# Nanobody design against cysteine proteinase inhibitor 6

The target was cysteine proteinase inhibitor 6 from Phtheirospermum japonicum.

Target sequence: MYSFQAAASSAAVPGDFQPIKNLTDPSVVKIAKFAVAAHNKQPKATKLELDRIIGGRVRVADGFTYRLTISTTGKSSITKKIEIYSASVFQKLGGKVLKLISFQKNFKN

Starting nanobody, numbered sequentially: QVQLVESGGGLVQVGGSLRLSCVVSGSIDGLGILGWYRQAPGKRREMVADILFPTLAAYAGSVKGRFTISRDNAKKTSYLQMNNVKPEDTGVYYCRLGSLDDYWGQGTQVTVSS

Computed backbone of the complex, before any changes:
Amino acid sequence: MYSFQAAASSAAVPGDFQPIKNLTDPSVVKIAKFAVAAHNKQPKATKLELDRIIGGRVRVADGFTYRLTISTTGKSSITKKIEIYSASVFQKLGGKVLKLISFQKNFKN
Amino acid sequence: QVQLVESGGGLVQVGGSLRLSCVVSGSIDGLGILGWYRQAPGKRREMVADILFPTLAAYAGSVKGRFTISRDNAKKTSYLQMNNVKPEDTGVYYCRLGSLDDYWGQGTQVTVSS
């Protein structure tokens, strides 16, 4: 067994990120919900509701880093428009500690 | 109620192998991260391995290349294959499930003898 080839992710994706195949996995749903909730807690944030997880990638290092693409709606009635965001979340090994790394609106994807 | 039941612990000689199993039972909304942790006497409990998907696992540096975590989601089971064990691998091994909530097994003793 090759230790380099044992990190078999390098054969499909250079570096550490790999695509998330099951977007309905409860661990992925938990991350998406956390990202929106953490965004909403910021003092001047436009309050959002999670609509759908569109896709994502994850890598492992000292924890799991998720990079998700999600759709959201605004909480006000006049902002029912669907908007697309990229969210990065770090999950410390052991799963209890989550940290929102970034939450950025995507334009015209 | 969610329960985690470990099995496979025991006495193993230095350089030997041992396989731990953890079965998750009870009502749960699917699985999340399955993991193995260990605690030696007088030390803090430390992560050994975490597995998010069958193809995505993380290991403590001290066990990388010697231990392999795997999971069978249909059986709600995680496994820890311990190879080339060392005296410092001695301790109580705990199964962990990090789903919406955090669940732990009762632990199983692994003792590495020379």

All structures and binding outcomes here were computed, and none was tested by experiment.

## Polar contacts and the CDR2 patch

The first design put glutamate in place of the binder's Thr55 and asparagine in place of Asp102, and its predicted binding was weaker than the start's. In CDR2, Thr55 had hydrogen-bonded to target Gln18, while Asp102 in CDR3 had formed a salt bridge with target Lys96. Asparagine lacks the charge for that bridge, but the model found no reliable pose, and neither edit could be singled out.

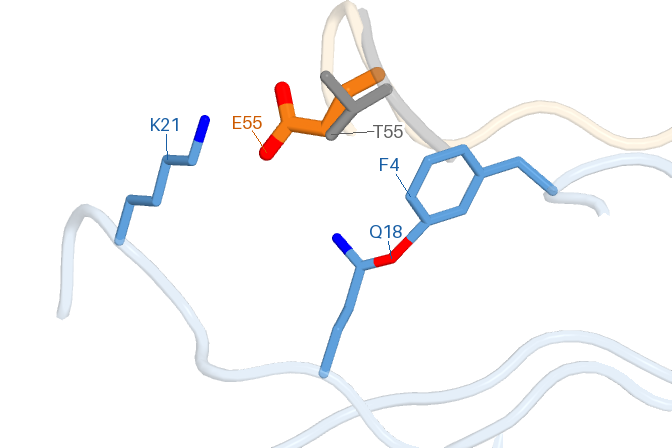
Glutamate in place of Thr55 near target Gln18 and Lys21, with the old side chain gray, the new one orange and target residues blue. Dashes in these pictures mark polar contacts in a single prediction; only those that persist from model to model count as bonds in the text.

Asparagine in place of Asp50, with tryptophan in place of Leu56, scored far below the starting design. Both positions lie in CDR2. Asp50 had touched target Phe64 and hydrogen-bonded to the Gly94 backbone, and Leu56 had nestled among target Gln18, Val58, Val60 and Phe64. No dependable pose emerged; crowding by tryptophan or the lost charge could have been responsible.

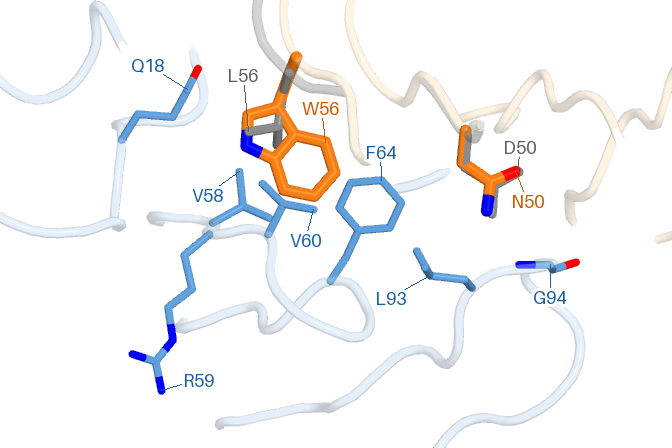
Tryptophan in place of Leu56 and asparagine in place of Asp50, with target Gln18, Val58, Val60, Phe64 and Gly94.

Lysine in place of the binder's Arg96 left predicted binding about the same. Both side chains hydrogen-bonded from CDR3 to the backbone of target Gly94, suggesting that either long, positive donor could serve. Arginine was kept.

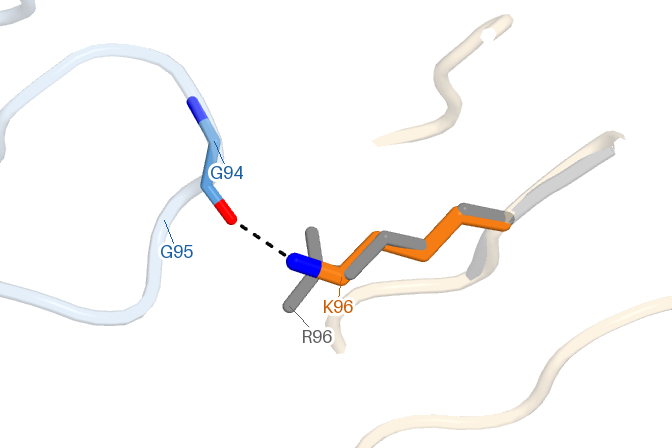
Lysine in place of Arg96, beside target Gly94 and Gly95.

With leucine in place of Phe53 in CDR2, the nanobody was far less likely to bind, by the model. The ring had rested against target Ile20, and the variant could not be placed with confidence. Leucine is also hydrophobic, so the ring's size or flat shape probably mattered.

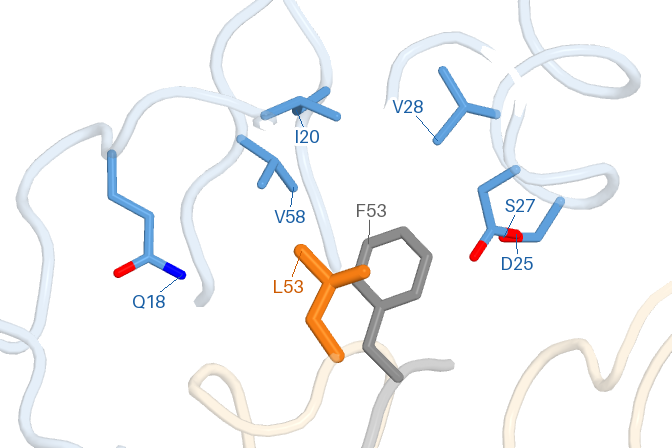
Leucine in place of Phe53, near target Ile20, Val28 and Val58.

Histidine in place of Phe53 was also predicted to bind far worse, and its pose was uncertain. It offered target Ile20 a ring, but a smaller, more polar one. Together, the two replacements suggested a need for a large nonpolar face.

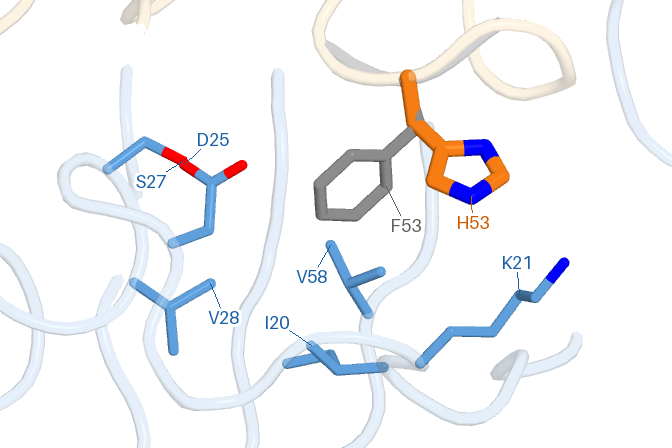
Histidine in place of Phe53, near target Ile20, Asp25 and Val58.

## CDR1, CDR3 and the target helix

A design with lysine in place of Leu31 in CDR1 and leucine in place of Asp102 scored far below the start. Leu31 had only grazed Pro26 of the target helix, whereas Asp102 had paired with target Lys96, which leucine cannot do. With no trustworthy pose and both edits made together, the cause stayed open.

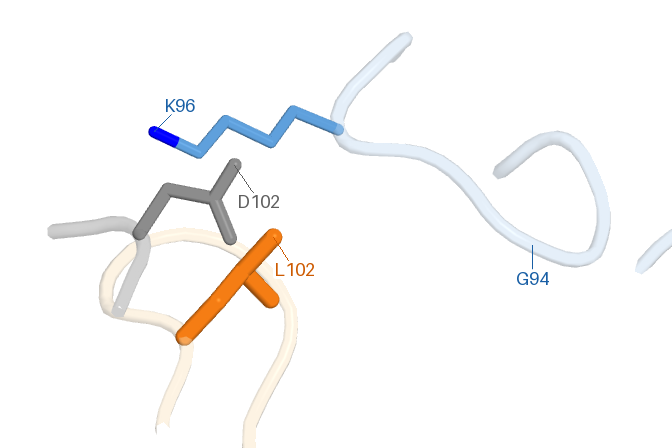
Leucine in place of Asp102, with target Gly94 and Lys96.

Glycine in place of Leu100 in CDR3 was computed to be unfavorable, and left the pose unresolved. Leucine had made only slight contact with target Lys30, which hardly explained the decline. Glycine may have loosened the loop as well as removing that contact.

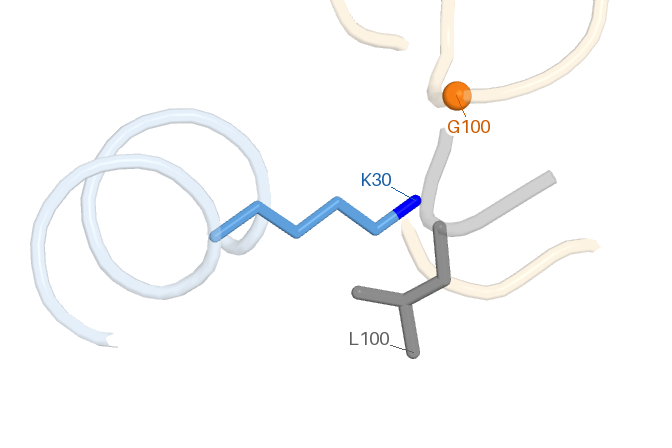
Glycine in place of Leu100, beside target Lys30.

Methionine in place of Ile33 in CDR1 made predicted binding stronger. Like isoleucine, it lay against target Phe64, and its backbone now hydrogen-bonded to target Ser27. The unbranched, flexible side chain may have let the loop settle closer to the helix. Elsewhere, binder Lys64 met target Gln5, while binder Tyr37 and Asp50 lost their hydrogen bonds to target Gly94. This became the working design.

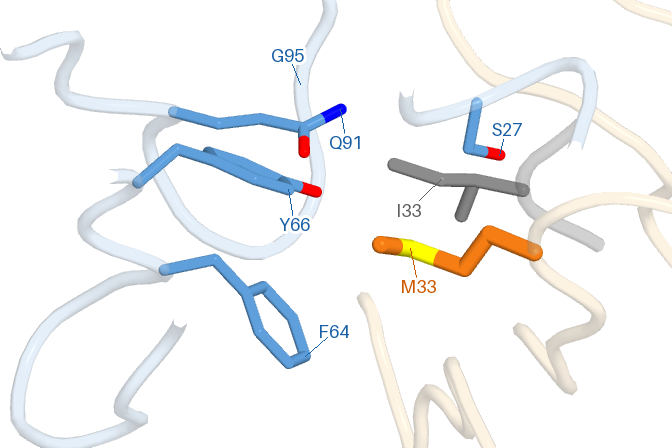
Methionine in place of Ile33, with target Ser27, Phe64 and Tyr66.

Tryptophan in place of Leu100 scored above the working design and was carried forward. Leucine had by then been leaning on target Lys30; tryptophan covered Pro26 and Val29 too. Its broad ring plausibly suited the nonpolar surface offered by proline, valine and the lysine's carbon chain. Binder Ser99 regained the backbone hydrogen bond to Lys30 that it had at the start, and the contact with target Gln5 disappeared.

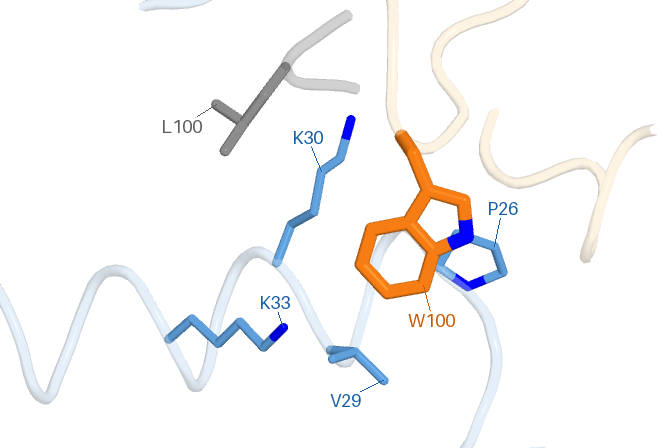
Tryptophan in place of Leu100, with target Pro26, Val29 and Lys30.

Leucine in place of Ser99, combined with phenylalanine in place of Trp100, was predicted to bind far worse. The pose shifted. Leu99 lay against target Ser27 and Ile31 without serine's backbone bond to Lys30, and Phe100 left Pro26 and Val29 for target Ile31, Phe34 and Leu98, still touching Lys30. Binder Met33 lost its bond to Ser27, and Thr55 and Leu56 lost contacts with target Gln18. The new hydrophobic contacts apparently did not make up for these losses.

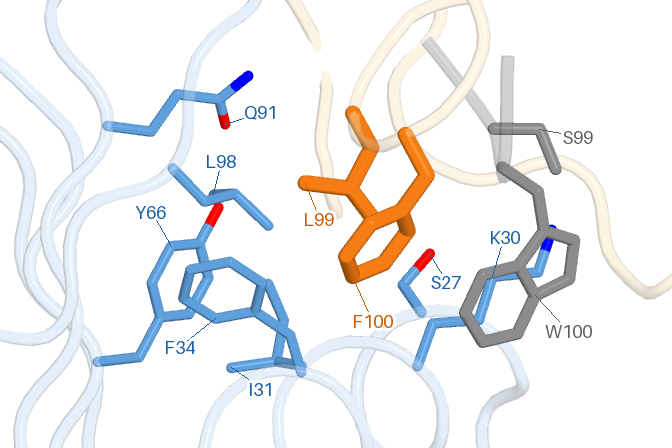
Leucine in place of Ser99 and phenylalanine in place of Trp100, with target Ser27, Lys30, Ile31, Phe34 and Leu98.

Predicted binding was much weaker with phenylalanine in place of Gly32. This CDR1 glycine had just brushed target Asp25, Pro26 and Ser27. The variant had no convincing pose, perhaps because there was no room for a side chain.

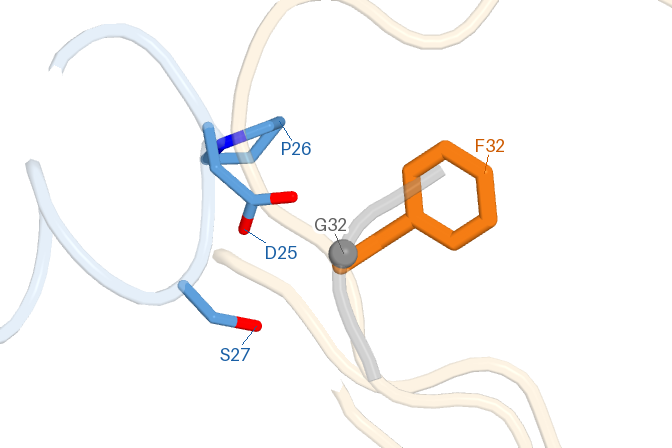
Phenylalanine in place of Gly32, near target Asp25, Pro26 and Ser27.

Serine in place of Gly32 likewise scored far below the working design, with no settled pose. Since even a small polar group was poorly tolerated, either the space beside the helix was very tight or the loop needed a backbone shape that glycine adopts most easily.

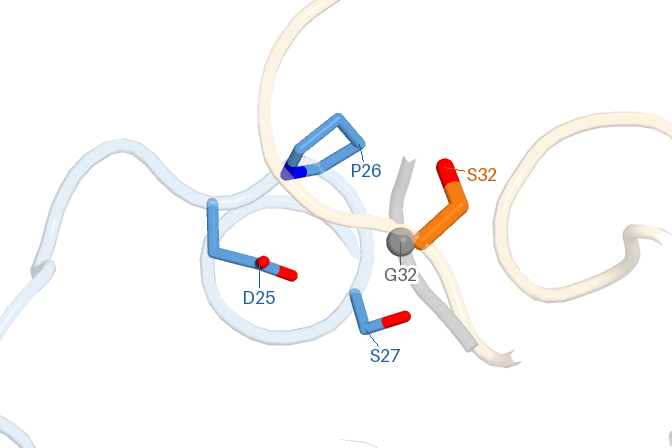
Serine in place of Gly32, near target Asp25, Pro26 and Ser27.

## The target's strands and neighboring loops

Aspartate in place of Met33, together with tyrosine in place of Leu56, was computed to be highly unfavorable. Met33 had bridged target Ser27 and Phe64, and Leu56 had fitted among Gln18, Val58, Val60 and Phe64. The model could not place the variant reliably. A charge beside Phe64 or a bulky ring in leucine's niche could each have disturbed this largely nonpolar patch.

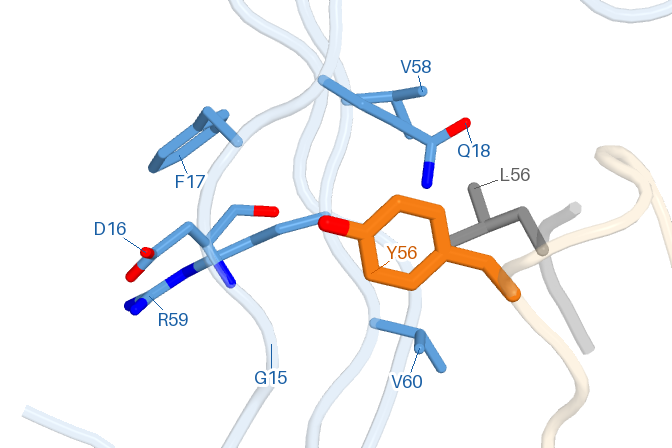
Tyrosine in place of Leu56, with target Gln18, Val58, Arg59 and Val60.

Tyrosine in place of Leu52 in CDR2 made the nanobody much less likely to bind, by the model. Leucine had sat against Val58, Phe64 and Tyr66 on the target's strands. No firm pose was found for tyrosine, whose longer, polar-tipped ring probably fitted this hydrophobic site poorly.

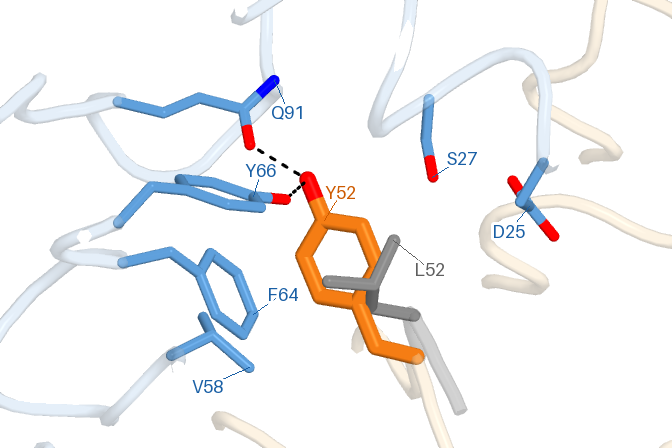
Tyrosine in place of Leu52, with target Val58, Phe64 and Tyr66.

The design with aspartate in place of Tyr59 and arginine in place of Gly98 was predicted to bind better, and both edits joined the working design. In CDR2, Tyr59 had made no consistent contact, and aspartate only skimmed target Gln5. In CDR3, Gly98 had lightly touched target Ser27 and Lys30, whereas arginine hydrogen-bonded to the backbone of target Gly95. Binder Arg96 recovered its bond to Gly94, while Ala58 left target Phe64 and Asp102 lost its salt bridge. Arginine suits exposed backbone carbonyls, but neither edit was tried alone.

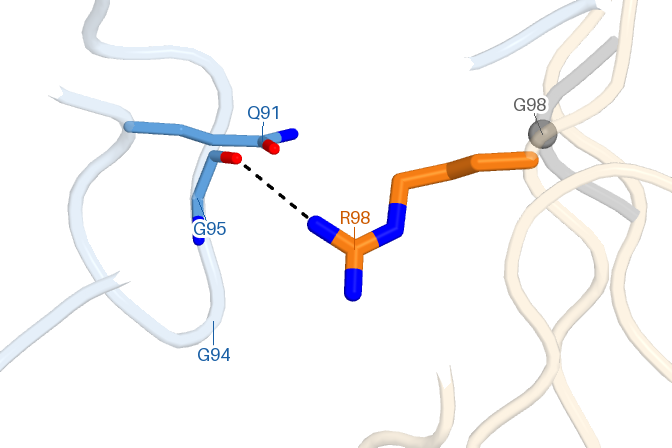
Arginine in place of Gly98, with target Gln91, Gly94 and Gly95.

## The helix face and the hydrophobic patch

Putting leucine back in place of Trp100 scored far below the working design. Leucine touched target Pro26 and made a backbone hydrogen bond to Lys30, but gave up the packing against Val29 and Lys30. Binder Met33 also lost its bond to Ser27, suggesting that tryptophan helped hold both CDR1 and CDR3 against the helix.

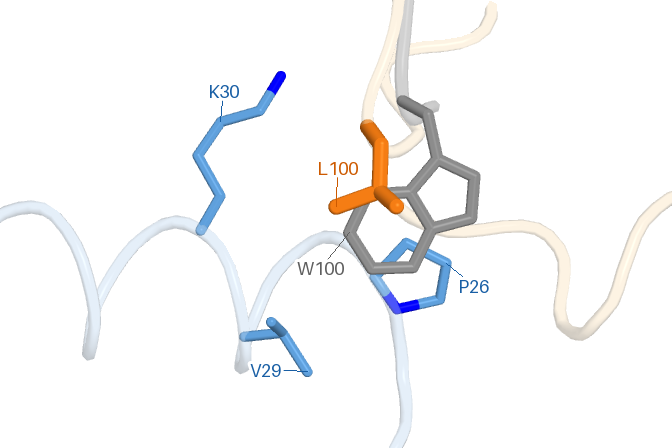
Leucine in place of Trp100, with target Pro26, Val29 and Lys30.

With threonine in place of Leu52, predicted binding was far weaker and the pose was uncertain. The shorter, polar side chain probably could not fill the space against target Val58, Phe64 and Tyr66. Read alongside tyrosine, it pointed to a site that preferred leucine's size and nonpolar character.

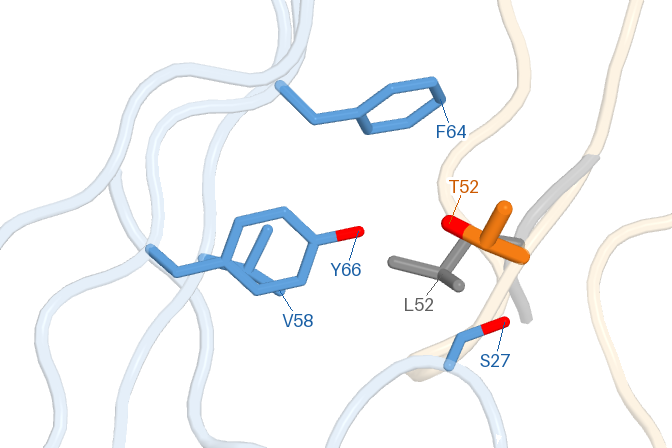
Threonine in place of Leu52, with target Val58, Phe64 and Tyr66.

## The overall interface

The best design carried Met33, Asp59, Arg98 and Trp100. It was predicted to bind far better than the start, with a confidently modelled interface.

Final sequence: QVQLVESGGGLVQVGGSLRLSCVVSGSIDGLGMLGWYRQAPGKRREMVADILFPTLAADAGSVKGRFTISRDNAKKTSYLQMNNVKPEDTGVYYCRLRSWDDYWGQGTQVTVSS

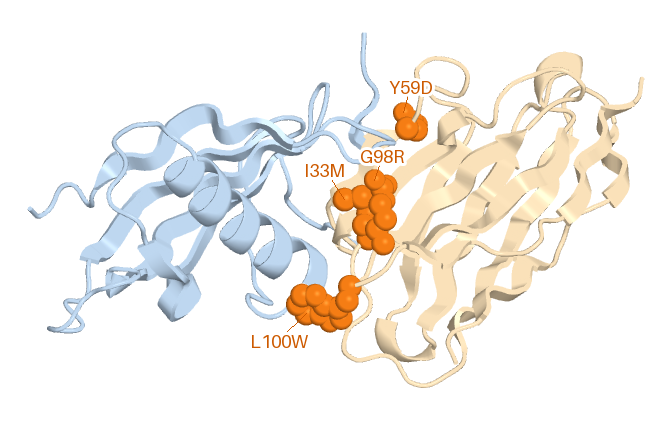
The final complex, with the target pale blue, the binder pale orange and side chains that differ from the start as orange spheres.

The predictions favored close-fitting nonpolar side chains over target Ile20, Val58, Val60, Phe64 and Tyr66: methionine at binder position 33, leucine at 52, phenylalanine at 53 and leucine at 56. Against the helix, they favored tryptophan at 100 and glycine at 32, with binder Met33 and Ser99 making backbone hydrogen bonds to target Ser27 and Lys30.

The favored model also held the target's Gly94 and Gly95 backbone through binder Tyr37, Asp50, Arg96 and Arg98, with lysine an equal alternative at 96. Binder Met47 and Ala58 covered target Leu93, and Thr55 hydrogen-bonded to target Gln18.

The predictions argued against adding a side chain at binder position 32, using larger or smaller polar residues at 52, or shrinking 53 or 100. Aromatics at 56, aspartate at 33 and uncharged residues at 50 or 102 appeared only in unfavorable pairs of edits, so the case against each was less certain.